# Covering a Mixed Oily and Charged Surface with a Nanobody

How can a small protein cover a surface that is oily in one patch and charged in the next? Oily patches reward close contact with nonpolar side chains, while charged groups lose favorable contact with water when buried and need suitable partners.

The target here was an aminoglycoside phosphotransferase domain-containing protein from leotiomyceta, a large group of fungi. The binder was a nanobody, a single antibody domain that usually meets its target through three variable loops, CDR1, CDR2 and CDR3. Every structure and every verdict on binding below was computed from a modelled interface, not measured at the bench.

Target sequence: MDHLPGDNYIYIRGSLAASLPCQLATVKSLARFFAQSWLNARPIDPAQVSTTVNECVAMFHHLSNDLPSRFKSHATQLQGILPMLRSGEHPVVLTHGDLNEMNILVDHASGKITGVVDWAEASFQPFGFTLYALDNALGSMGPDGWEYFDNADYLRNEFWSTFSRLVGGLSKPVMESIRLARVAGLLIRYGTNYNKDFRGMIGVRDSSDASLRYLDALLSD

Starting nanobody sequence: QVQLQESGGGLVQPGGSLRLSCAASGSIGPFVFMGWYRQAPGKQRELVAAINSGGGTYYADSVKGRFTISRDNAKNTVYLQMNSLKPEDTAVYYCTAADAVTPPFYWGQGTQVTVSS

Co-folded model of the target and the binder:
């Protein structure tokens, strides 16, 4: 009977990019998706928070020690997330784990997100580790490097305005913590190889890896 | 390192046909996405056709019924059969692929297709 309508974002993002109304609908729908994740955060459980903090400490340590030197200052800054996780001001949420362009379904005519699929990698993580999905709504990697859409700054502002309104406003310290979580998500996704059976990083990418071009582009903001 | 190599481009008259091939080397696993983009001078790059690991396909409206994408997983190769070619199909055609384990999109260097009398 019913099914998830829409096309995979990877297939139609080029045609969506030709229509500002469609691009707006996509980023506003994405903001709603992230807002629902934020609002559905688990109640604070000290043992759960402690486990998440310990995992982050270990992960941030590996990133700051092992990434190519040009990324180490970004990795060092991630420590700023830890106090906000401990206080509960930065929530731990159900996180998709692989929120890429194949796993987001979009209505071709409107640009609205109609579904998110393939939750096999879902886990509880600090909010913001999958915010690279926003970056992929603002641009894409081409043969000559990363290319932002012409309207990227406007669309980014519309995402954050929509998200903030839906969650009831955000303080500056919480916004900074979310910014750091986006950086962590980028470093993990594009800076490491991971094995889900191993439940962590199996190593960092060397300086010649094409995946690091994403970090060069997306962290330079 | 993954490398994508396109072949099969060239000059053809309107109404003619070409078959593009893209062979991938250095892959650490099967690609979940393989596809063809094209870019004409002064135009934005557009996705022409794509195929996923399960054989599901996508075609741009401008090429539906004329172009057919297929893949040979044993050879790590994707093909684009282009029939009933029109001058507006003139572009550089780029192969692209995405790995399920490795998030970056890989790109070939491109092959020229020119449709003119």
């Amino acid at each position: 009977m019913d099914h998830l309508p829409g096309d995979n974002y990877i297939y139609i993002r080029g045609s969506l990019a030709a229509s500002l109304p469609c691009q707006l609908a996509t980023v506003k729908s994405l903001a709603r998706f992230f807002a629902q994740s934020w609002l559905n955060a688990r109640p604070i459980d000290p043992a759960q928070v402690s486990t998440t903090v310990n995992e982050c400490v270990a992960m941030f340590h590996h990133l700051s020690n092992d990434l190519p030197s040009r990324f180490k200052s970004h990795a060092t800054q991630l420590q700023g997330i830890l106090p906000m996780l401990r206080s509960g001001e930065h929530p731990v949420v159900l996180t998709h784990g692989d929120l890429n362009e194949m796993n987001i379904l979009v209505d071709h005519a409107s640009g609205k997100i109609t579904g998110v699929v393939d939750w096999a990698e879902a886990s509880f993580q600090p909010f913001g580790f999958t915010l690279y999905a926003l970056d992929n709504a603002l641009g894409s990697m081409g043969p000559d490097g990363w290319e932002y859409f012409d309207n990227a700054d406007y669309l980014r502002n519309e995402f954050w305005s929509t998200f903030s309104r839906l969650v009831g406003g955000l303080s500056k310290p919480v916004m900074e913590s979310i910014r750091l979580a986006r950086v962590a998500g980028l470093l993990i996704r594009y800076g490491t190889n991971y094995n889900k059976d191993f439940r962590g990083m199996i190593g960092v990418r060397d300086s010649s890896d094409a995946s690091l071009r994403y970090l060069d582009a997306l962290l330079s903001d | 390192q993954v490398q994508l190599q396109e072949s099969g481009g060239g000059l053809v008259q309107p109404g003619g046909s070409l078959r593009l091939s893209c062979a991938a080397s250095g892959s650490i696993g099967p690609f979940v996405f393989m596809g063809w983009y094209r870019q004409a001078p002064g135009k934005q790059r557009e996705l022409v056709a794509a195929i996923n690991s399960g054989g599901g396909t996508y075609y741009a409206d401008s090429v539906k019924g004329r172009f057919t994408i297929s893949r040979d997983n044993a050879k790590n190769t994707v093909y684009l059969q282009m029939n009933s070619l029109k001058p507006e199909d003139t572009a550089v055609y780029y192969c692209t692929a995405a790995d399920a384990v490795t998030p970056p999109f890989y790109w070939g260097q491109g092959t020229q297709v020119t449709v003119s009398s």

Residues are numbered sequentially along each chain, not by an antibody numbering scheme.

On the target, Ile10, Tyr11, Met102, Met141 and Tyr214 offered nonpolar or aromatic surface. Arg189, Arg205, Glu101, Glu147 and Asp209 brought charge to the same region. In the starting model, the binder's Phe33, Leu47, Ala50 and Tyr58 gathered around the target's Tyr11. Its Arg45 formed a salt bridge with the target's Glu147, and its CDR3 reached toward Arg189, Ser211 and Tyr214.

Each mutant below carried one replacement and was compared with the running best, which at first was the starting design.

## 1. p.Tyr58Ile

Tyr58, in the binder's CDR2, lay against the target's Tyr11 and Ile12. This replacement kept a nonpolar side chain but removed the aromatic ring and its hydroxyl.

The mutant was predicted to bind far worse, so the running best was unchanged. The model gave no reliable placement for Ile58. Losing the aromatic ring probably cost contact with Tyr11.

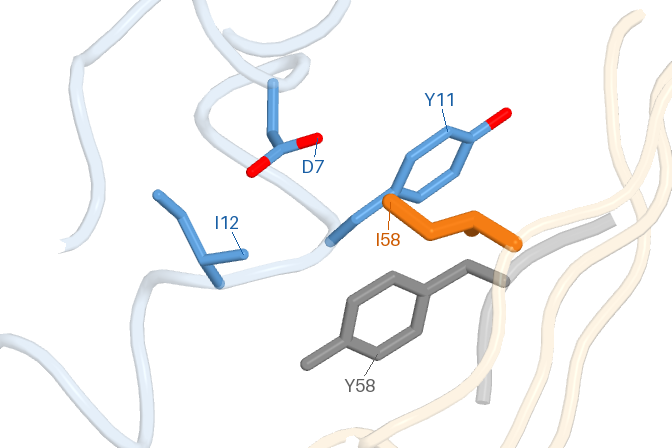
Close-up of p.Tyr58Ile, with the old side chain in gray, the new one in orange and the target's Asp7, Tyr11 and Ile12 in blue. Dashes in these pictures mark polar contacts in a single prediction; the text goes by what most predictions agree on, which may be fewer bonds.

## 2. p.Phe105Trp

Phe105, in CDR3, touched the target's Ile10 with its side chain, while its backbone hydrogen-bonded to Tyr214. Tryptophan is also aromatic, but larger.

Predicted affinity decreased, and the starting design remained the running best. Trp105 could not be placed with confidence. Its extra bulk may have been hard to fit where phenylalanine had sat.

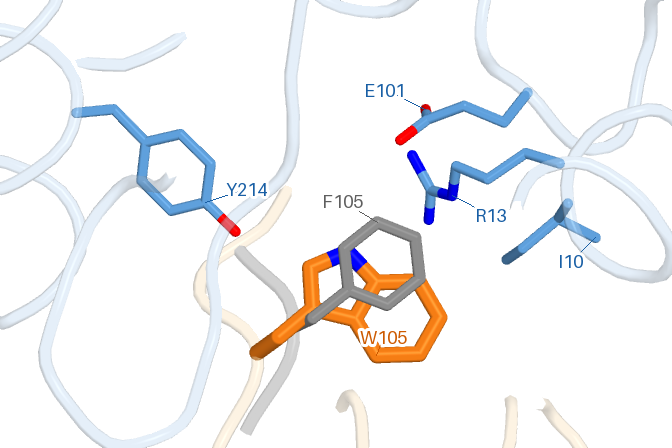
Close-up of p.Phe105Trp, with the target's Ile10, Arg13, Glu101 and Tyr214.

## 3. p.Tyr58Gln

This mutant returned to Tyr58 and its contacts with the target's Tyr11 and Ile12. Glutamine is polar and can hydrogen-bond, but has no ring.

The replacement was predicted to diminish binding by a large margin and was not kept. Again, the model did not settle on a trustworthy position for the new side chain. Polarity alone apparently did not make up for the missing aromatic surface.

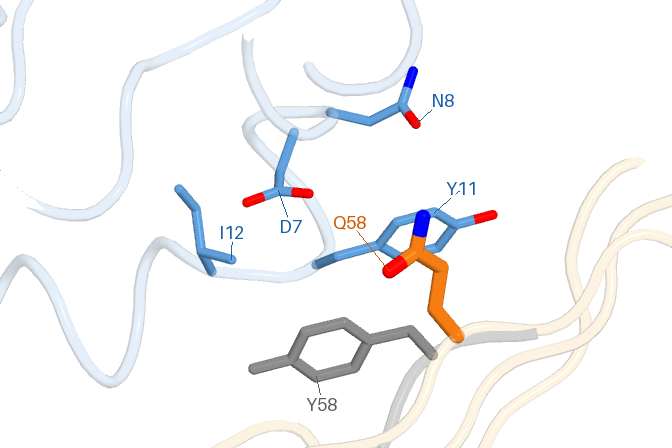
Close-up of p.Tyr58Gln, with the target's Asp7, Asn8, Tyr11 and Ile12.

## 4. p.Pro104Val

Pro104, in CDR3, rested against the target's Ser211 and Tyr214. Valine is similarly nonpolar, but lacks proline's ring closure onto the backbone.

The replacement was predicted to boost binding, and this mutant became the running best. Val104 kept both contacts and added one with the target's Tyr190. Elsewhere, the binder's Tyr58 side chain gained a hydrogen bond to the backbone of Tyr11. The broader nonpolar contact may have helped, though the change at Tyr58 could also have contributed.

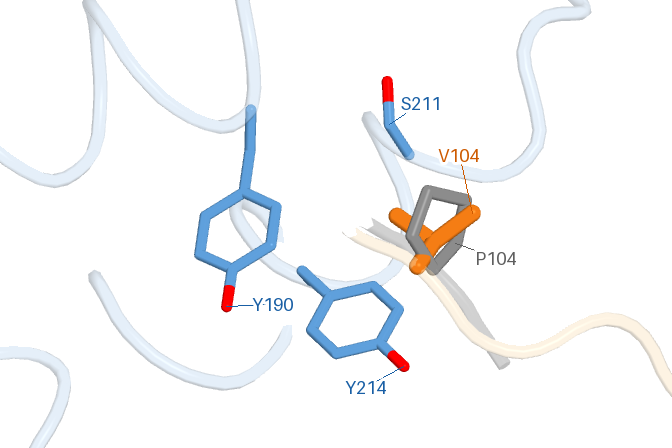
Close-up of p.Pro104Val, with the target's Tyr190, Ser211 and Tyr214.

## 5. p.Phe33Gly

Phe33, in CDR1, touched three target residues: Ile10, Tyr11 and Met102. Glycine has no side chain beyond a hydrogen.

By the computed score, the mutant was far inferior, and p.Pro104Val remained the running best. Gly33 kept only a faint contact with Tyr11, and the hydrogen bond from the binder's Tyr58 was lost too. The likeliest reason is the removal of a large nonpolar surface.

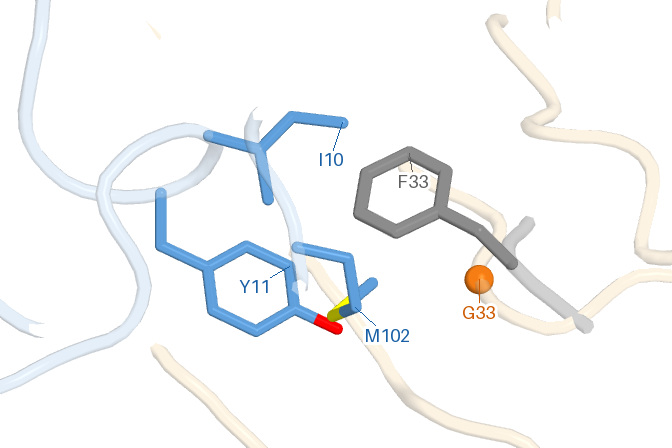
Close-up of p.Phe33Gly, with the target's Ile10, Tyr11 and Met102.

## 6. p.Ile28Asp

Ile28, also in CDR1, made no lasting contact with the target. The replacement exchanged a nonpolar side chain for a negatively charged one.

The modelled interaction got weaker, so the change was dropped. Asp28 made no lasting contact either, and the contacts do not explain the loss.

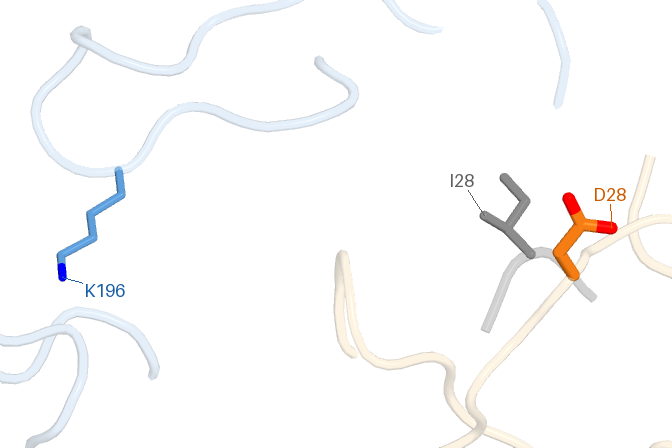
Close-up of p.Ile28Asp, with the target's Lys196.

## 7. p.Tyr58Thr

In the running best, Tyr58 both touched the target's Tyr11 and hydrogen-bonded to its backbone through the side chain. Threonine retains a hydroxyl on a much smaller, ringless side chain.

Predicted affinity decreased sharply, and the running best stood. Thr58 made only marginal contact with Tyr11 and Ile12, and the hydrogen bond was gone. The smaller side chain probably offered too little surface.

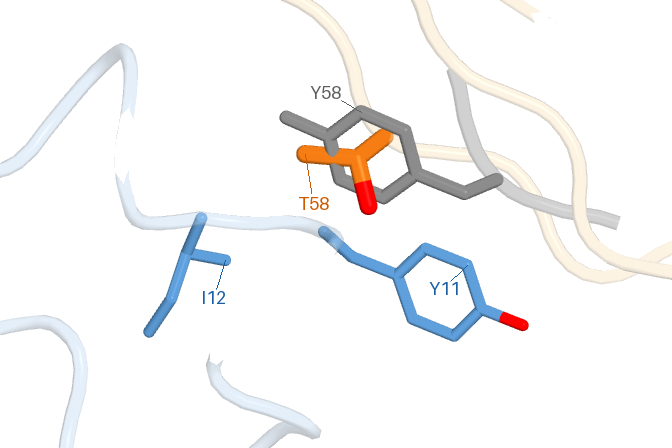
Close-up of p.Tyr58Thr, with the target's Tyr11 and Ile12.

## 8. p.Phe33Tyr

Phe33 still touched the target's Ile10, Tyr11 and Met102. Tyrosine keeps the aromatic ring and adds one polar hydroxyl.

Despite the modest change, the mutant was predicted to bind much worse and was set aside. Tyr33 held on to Ile10 and Tyr11 but lost Met102. The added polarity may have suited this oily pocket poorly.

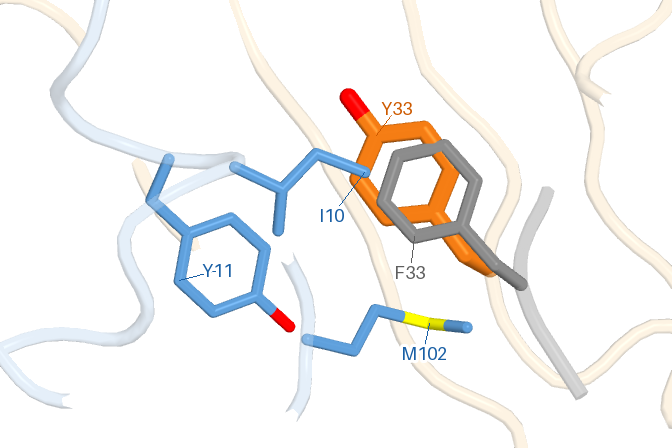
Close-up of p.Phe33Tyr, with the target's Ile10, Tyr11 and Met102.

## 9. p.Val101Gly

Val101, in CDR3, made only slight contact with the target's Tyr194. Glycine removed its nonpolar side chain.

This mutant was superior by the computed score and became the running best, now carrying p.Pro104Val and p.Val101Gly. Gly101 itself only grazed the target's Asp98. Around it, the binder's Thr102 gained contacts with Arg189 and Tyr190, including a backbone hydrogen bond to Arg189. Pro103 lost its contacts with those same two residues, and Val104 lost Tyr190. With gains and losses so mixed, the contacts give no clear reason for the improvement.

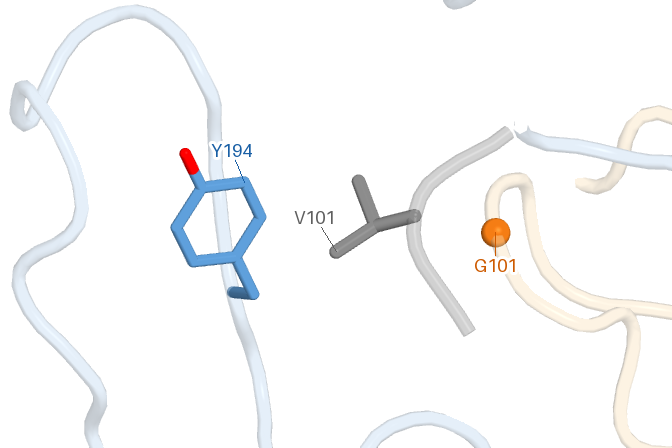
Close-up of p.Val101Gly, with the target's Tyr194.

## 10. p.Ala98Lys

Ala98, in CDR3, had no lasting contact with the target. Lysine is much longer and carries a positive charge.

The modelled interaction got stronger, so p.Ala98Lys joined the other two replacements in the running best. Lys98 now touched the target's Met102. Nearby, Pro103 regained Arg189 and Tyr190, while Thr102 gave up its contacts with them. The longer side chain probably helped by reaching a surface that alanine could not.

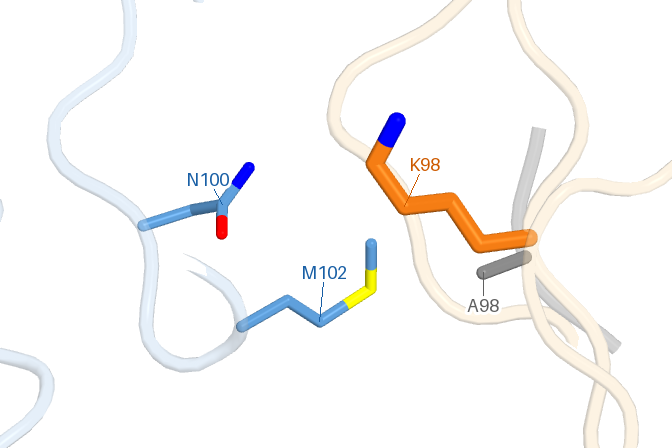
Close-up of p.Ala98Lys, with the target's Asn100 and Met102.

## 11. p.Val32Ser

Val32, in CDR1, met the target's Met102 only at its edge. Serine is smaller and polar.

Predicted affinity was essentially unchanged, and the running best was kept. Ser32 made the same slight contact. A side chain with so little contact probably had little to lose.

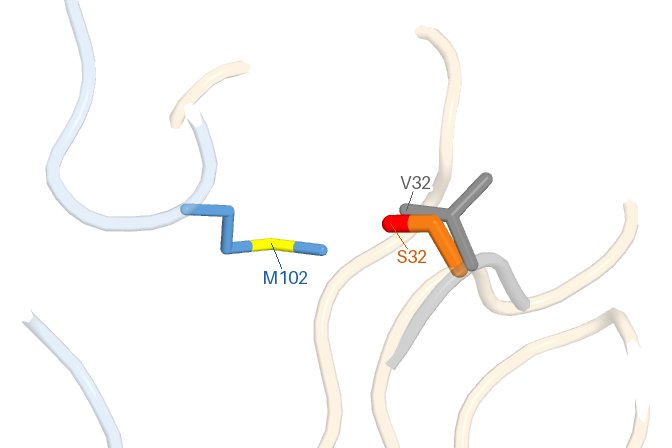
Close-up of p.Val32Ser, with the target's Met102.

## 12. p.Phe33Met

Phe33 continued to touch the target's Ile10, Tyr11 and Met102. Methionine is nonpolar and flexible, but not aromatic.

The replacement was predicted to diminish binding greatly, and it was not carried forward. Met33 touched Met102 but lost Ile10 and Tyr11. The binder's Val32 gained contact with Met102, which evidently did not compensate. Nonpolar character without the aromatic ring seems to have been insufficient.

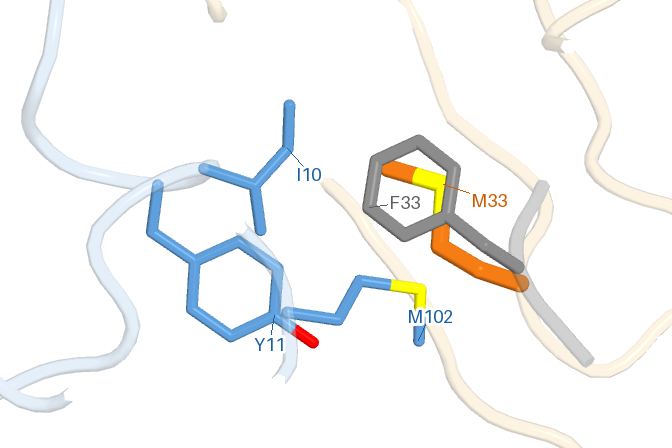
Close-up of p.Phe33Met, with the target's Ile10, Tyr11 and Met102.

## 13. p.Tyr58Asp

Tyr58 still paired contact with the target's Tyr11 with a side-chain hydrogen bond to that residue's backbone. Aspartate is shorter and negatively charged.

The mutant was predicted to bind worse, leaving the running best in place. Asp58 still touched Tyr11, but the hydrogen bond disappeared; the binder's Val32 gained contact with Met102. The loss of aromatic surface probably mattered here as well.

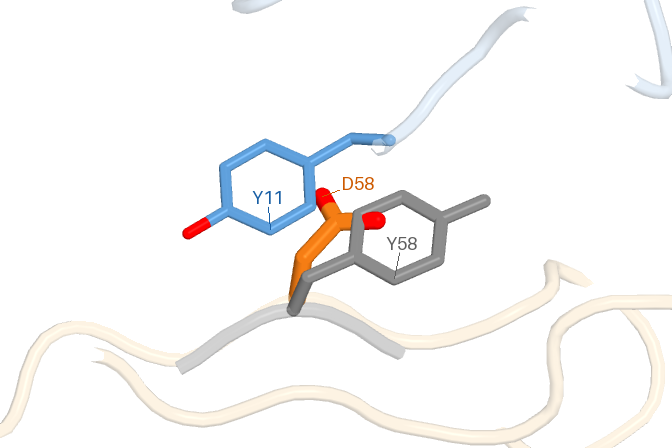
Close-up of p.Tyr58Asp, with the target's Tyr11.

## 14. p.Tyr58Ser

The same two interactions of Tyr58 with the target's Tyr11 were at stake. Serine is small and uncharged, with a hydroxyl of its own.

By the computed score this mutant was inferior, and it was discarded. Ser58 kept some contact with Tyr11 but not the hydrogen bond. Having a hydroxyl was evidently not enough without tyrosine's size and ring.

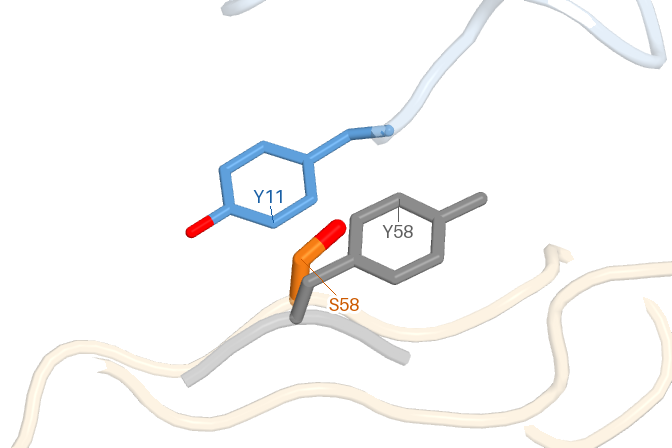
Close-up of p.Tyr58Ser, with the target's Tyr11.

## 15. p.Phe105Asn

In the running best, Phe105 touched the target's Ile10 and Glu101, and its backbone hydrogen-bonded to Tyr214. Asparagine is smaller and polar.

Predicted affinity decreased by a wide margin, so phenylalanine stayed. Asn105 formed a hydrogen bond to Glu101 and kept the backbone bond to Tyr214, but lost Ile10. The new polar interaction probably did not repay the lost nonpolar contact.

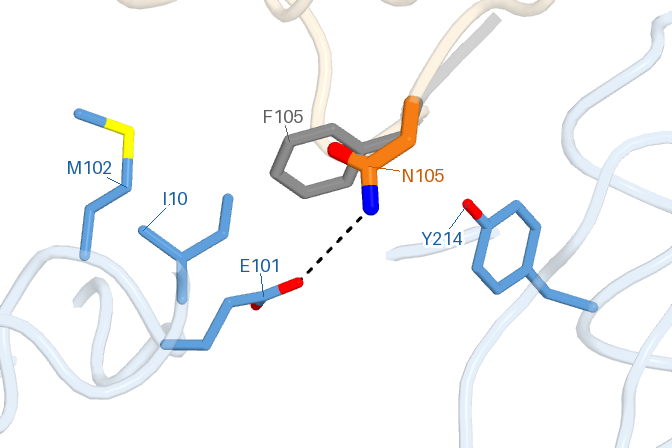
Close-up of p.Phe105Asn, with the target's Ile10, Glu101, Met102 and Tyr214.

## 16. p.Gly101Phe

Gly101, introduced earlier, made only slight contact with the target's Arg205. Phenylalanine put a large aromatic side chain in its place.

The modelled interaction was about as strong as before, and the running best kept glycine. Phe101 merely brushed the target's Tyr194. The added ring found little surface to cover, which may be why it brought no gain.

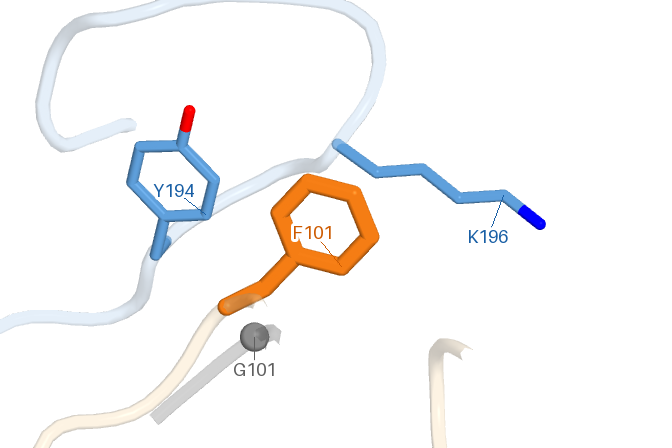
Close-up of p.Gly101Phe, with the target's Tyr194 and Lys196.

## 17. p.Lys98Pro

Lys98 touched the target's Met102. Proline is shorter, uncharged and more rigid.

The mutant was predicted to bind far worse, and lysine was retained. Pro98 made no lasting contact. The binder's Phe105 lost Glu101 and its backbone hydrogen bond to Tyr214, and Trp107 lost Met141. New contacts from Tyr58 to Ile12 and from Thr102 to Arg205 did not offset this. Proline's rigidity may have disturbed the loop, beyond the loss of lysine's reach.

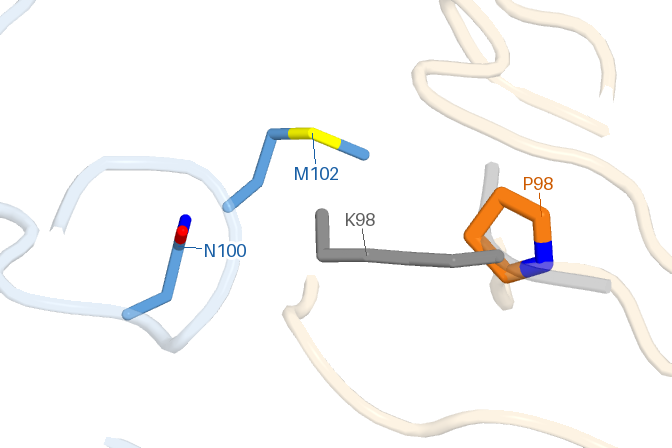
Close-up of p.Lys98Pro, with the target's Asn100 and Met102.

## The overall best

The best design carried p.Pro104Val, p.Val101Gly and p.Ala98Lys. It was predicted to bind far better than the starting nanobody.

Final nanobody sequence: QVQLQESGGGLVQPGGSLRLSCAASGSIGPFVFMGWYRQAPGKQRELVAAINSGGGTYYADSVKGRFTISRDNAKNTVYLQMNSLKPEDTAVYYCTAKDAGTPVFYWGQGTQVTVSS

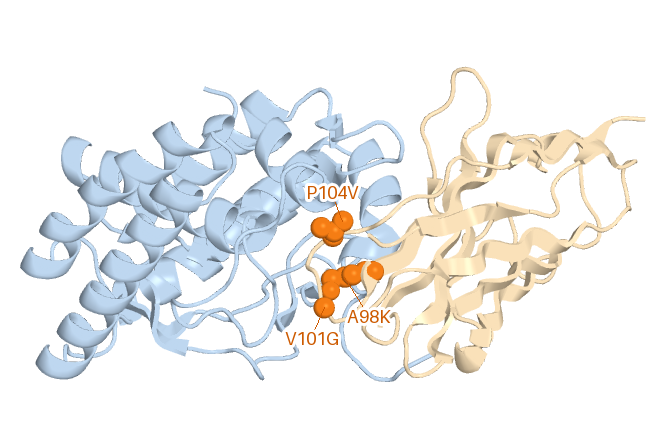
The whole final complex, with the target in pale blue, the binder in pale orange and the side chains that differ from the start as orange spheres.

## What this target wants from a binder

The predictions favor an aromatic anchor at each of three binder positions. Position 33 wants phenylalanine, which covers the target's Ile10, Tyr11 and Met102; glycine, methionine and even tyrosine were all much worse. Position 58 wants tyrosine, which combines contact with Tyr11 and a side-chain hydrogen bond to its backbone. None of the five smaller or ringless substitutes matched it. Position 105 wants phenylalanine against Ile10: tryptophan and asparagine both fell short, so neither extra bulk nor polarity is favored.

Elsewhere in CDR3, valine was preferred to proline at position 104, where it meets Ser211 and Tyr214. At position 98, lysine beat alanine by reaching Met102, and proline is best avoided. Position 101 is less clear: glycine improved on valine, yet phenylalanine later matched glycine, so small size cannot be called a requirement.

Not every position offers an easy gain. Serine at position 32 changed little, while aspartate at position 28 was unfavorable for reasons the contacts do not show. The final model also kept Arg45's salt bridge with Glu147 and Trp107's contacts around Met141, Gly142 and Pro143. Neither binder residue was varied, so their importance remains a reasonable guess. For this site, the predictions favor keeping the aromatic anchors and seeking improvements in the CDR3 residues around them.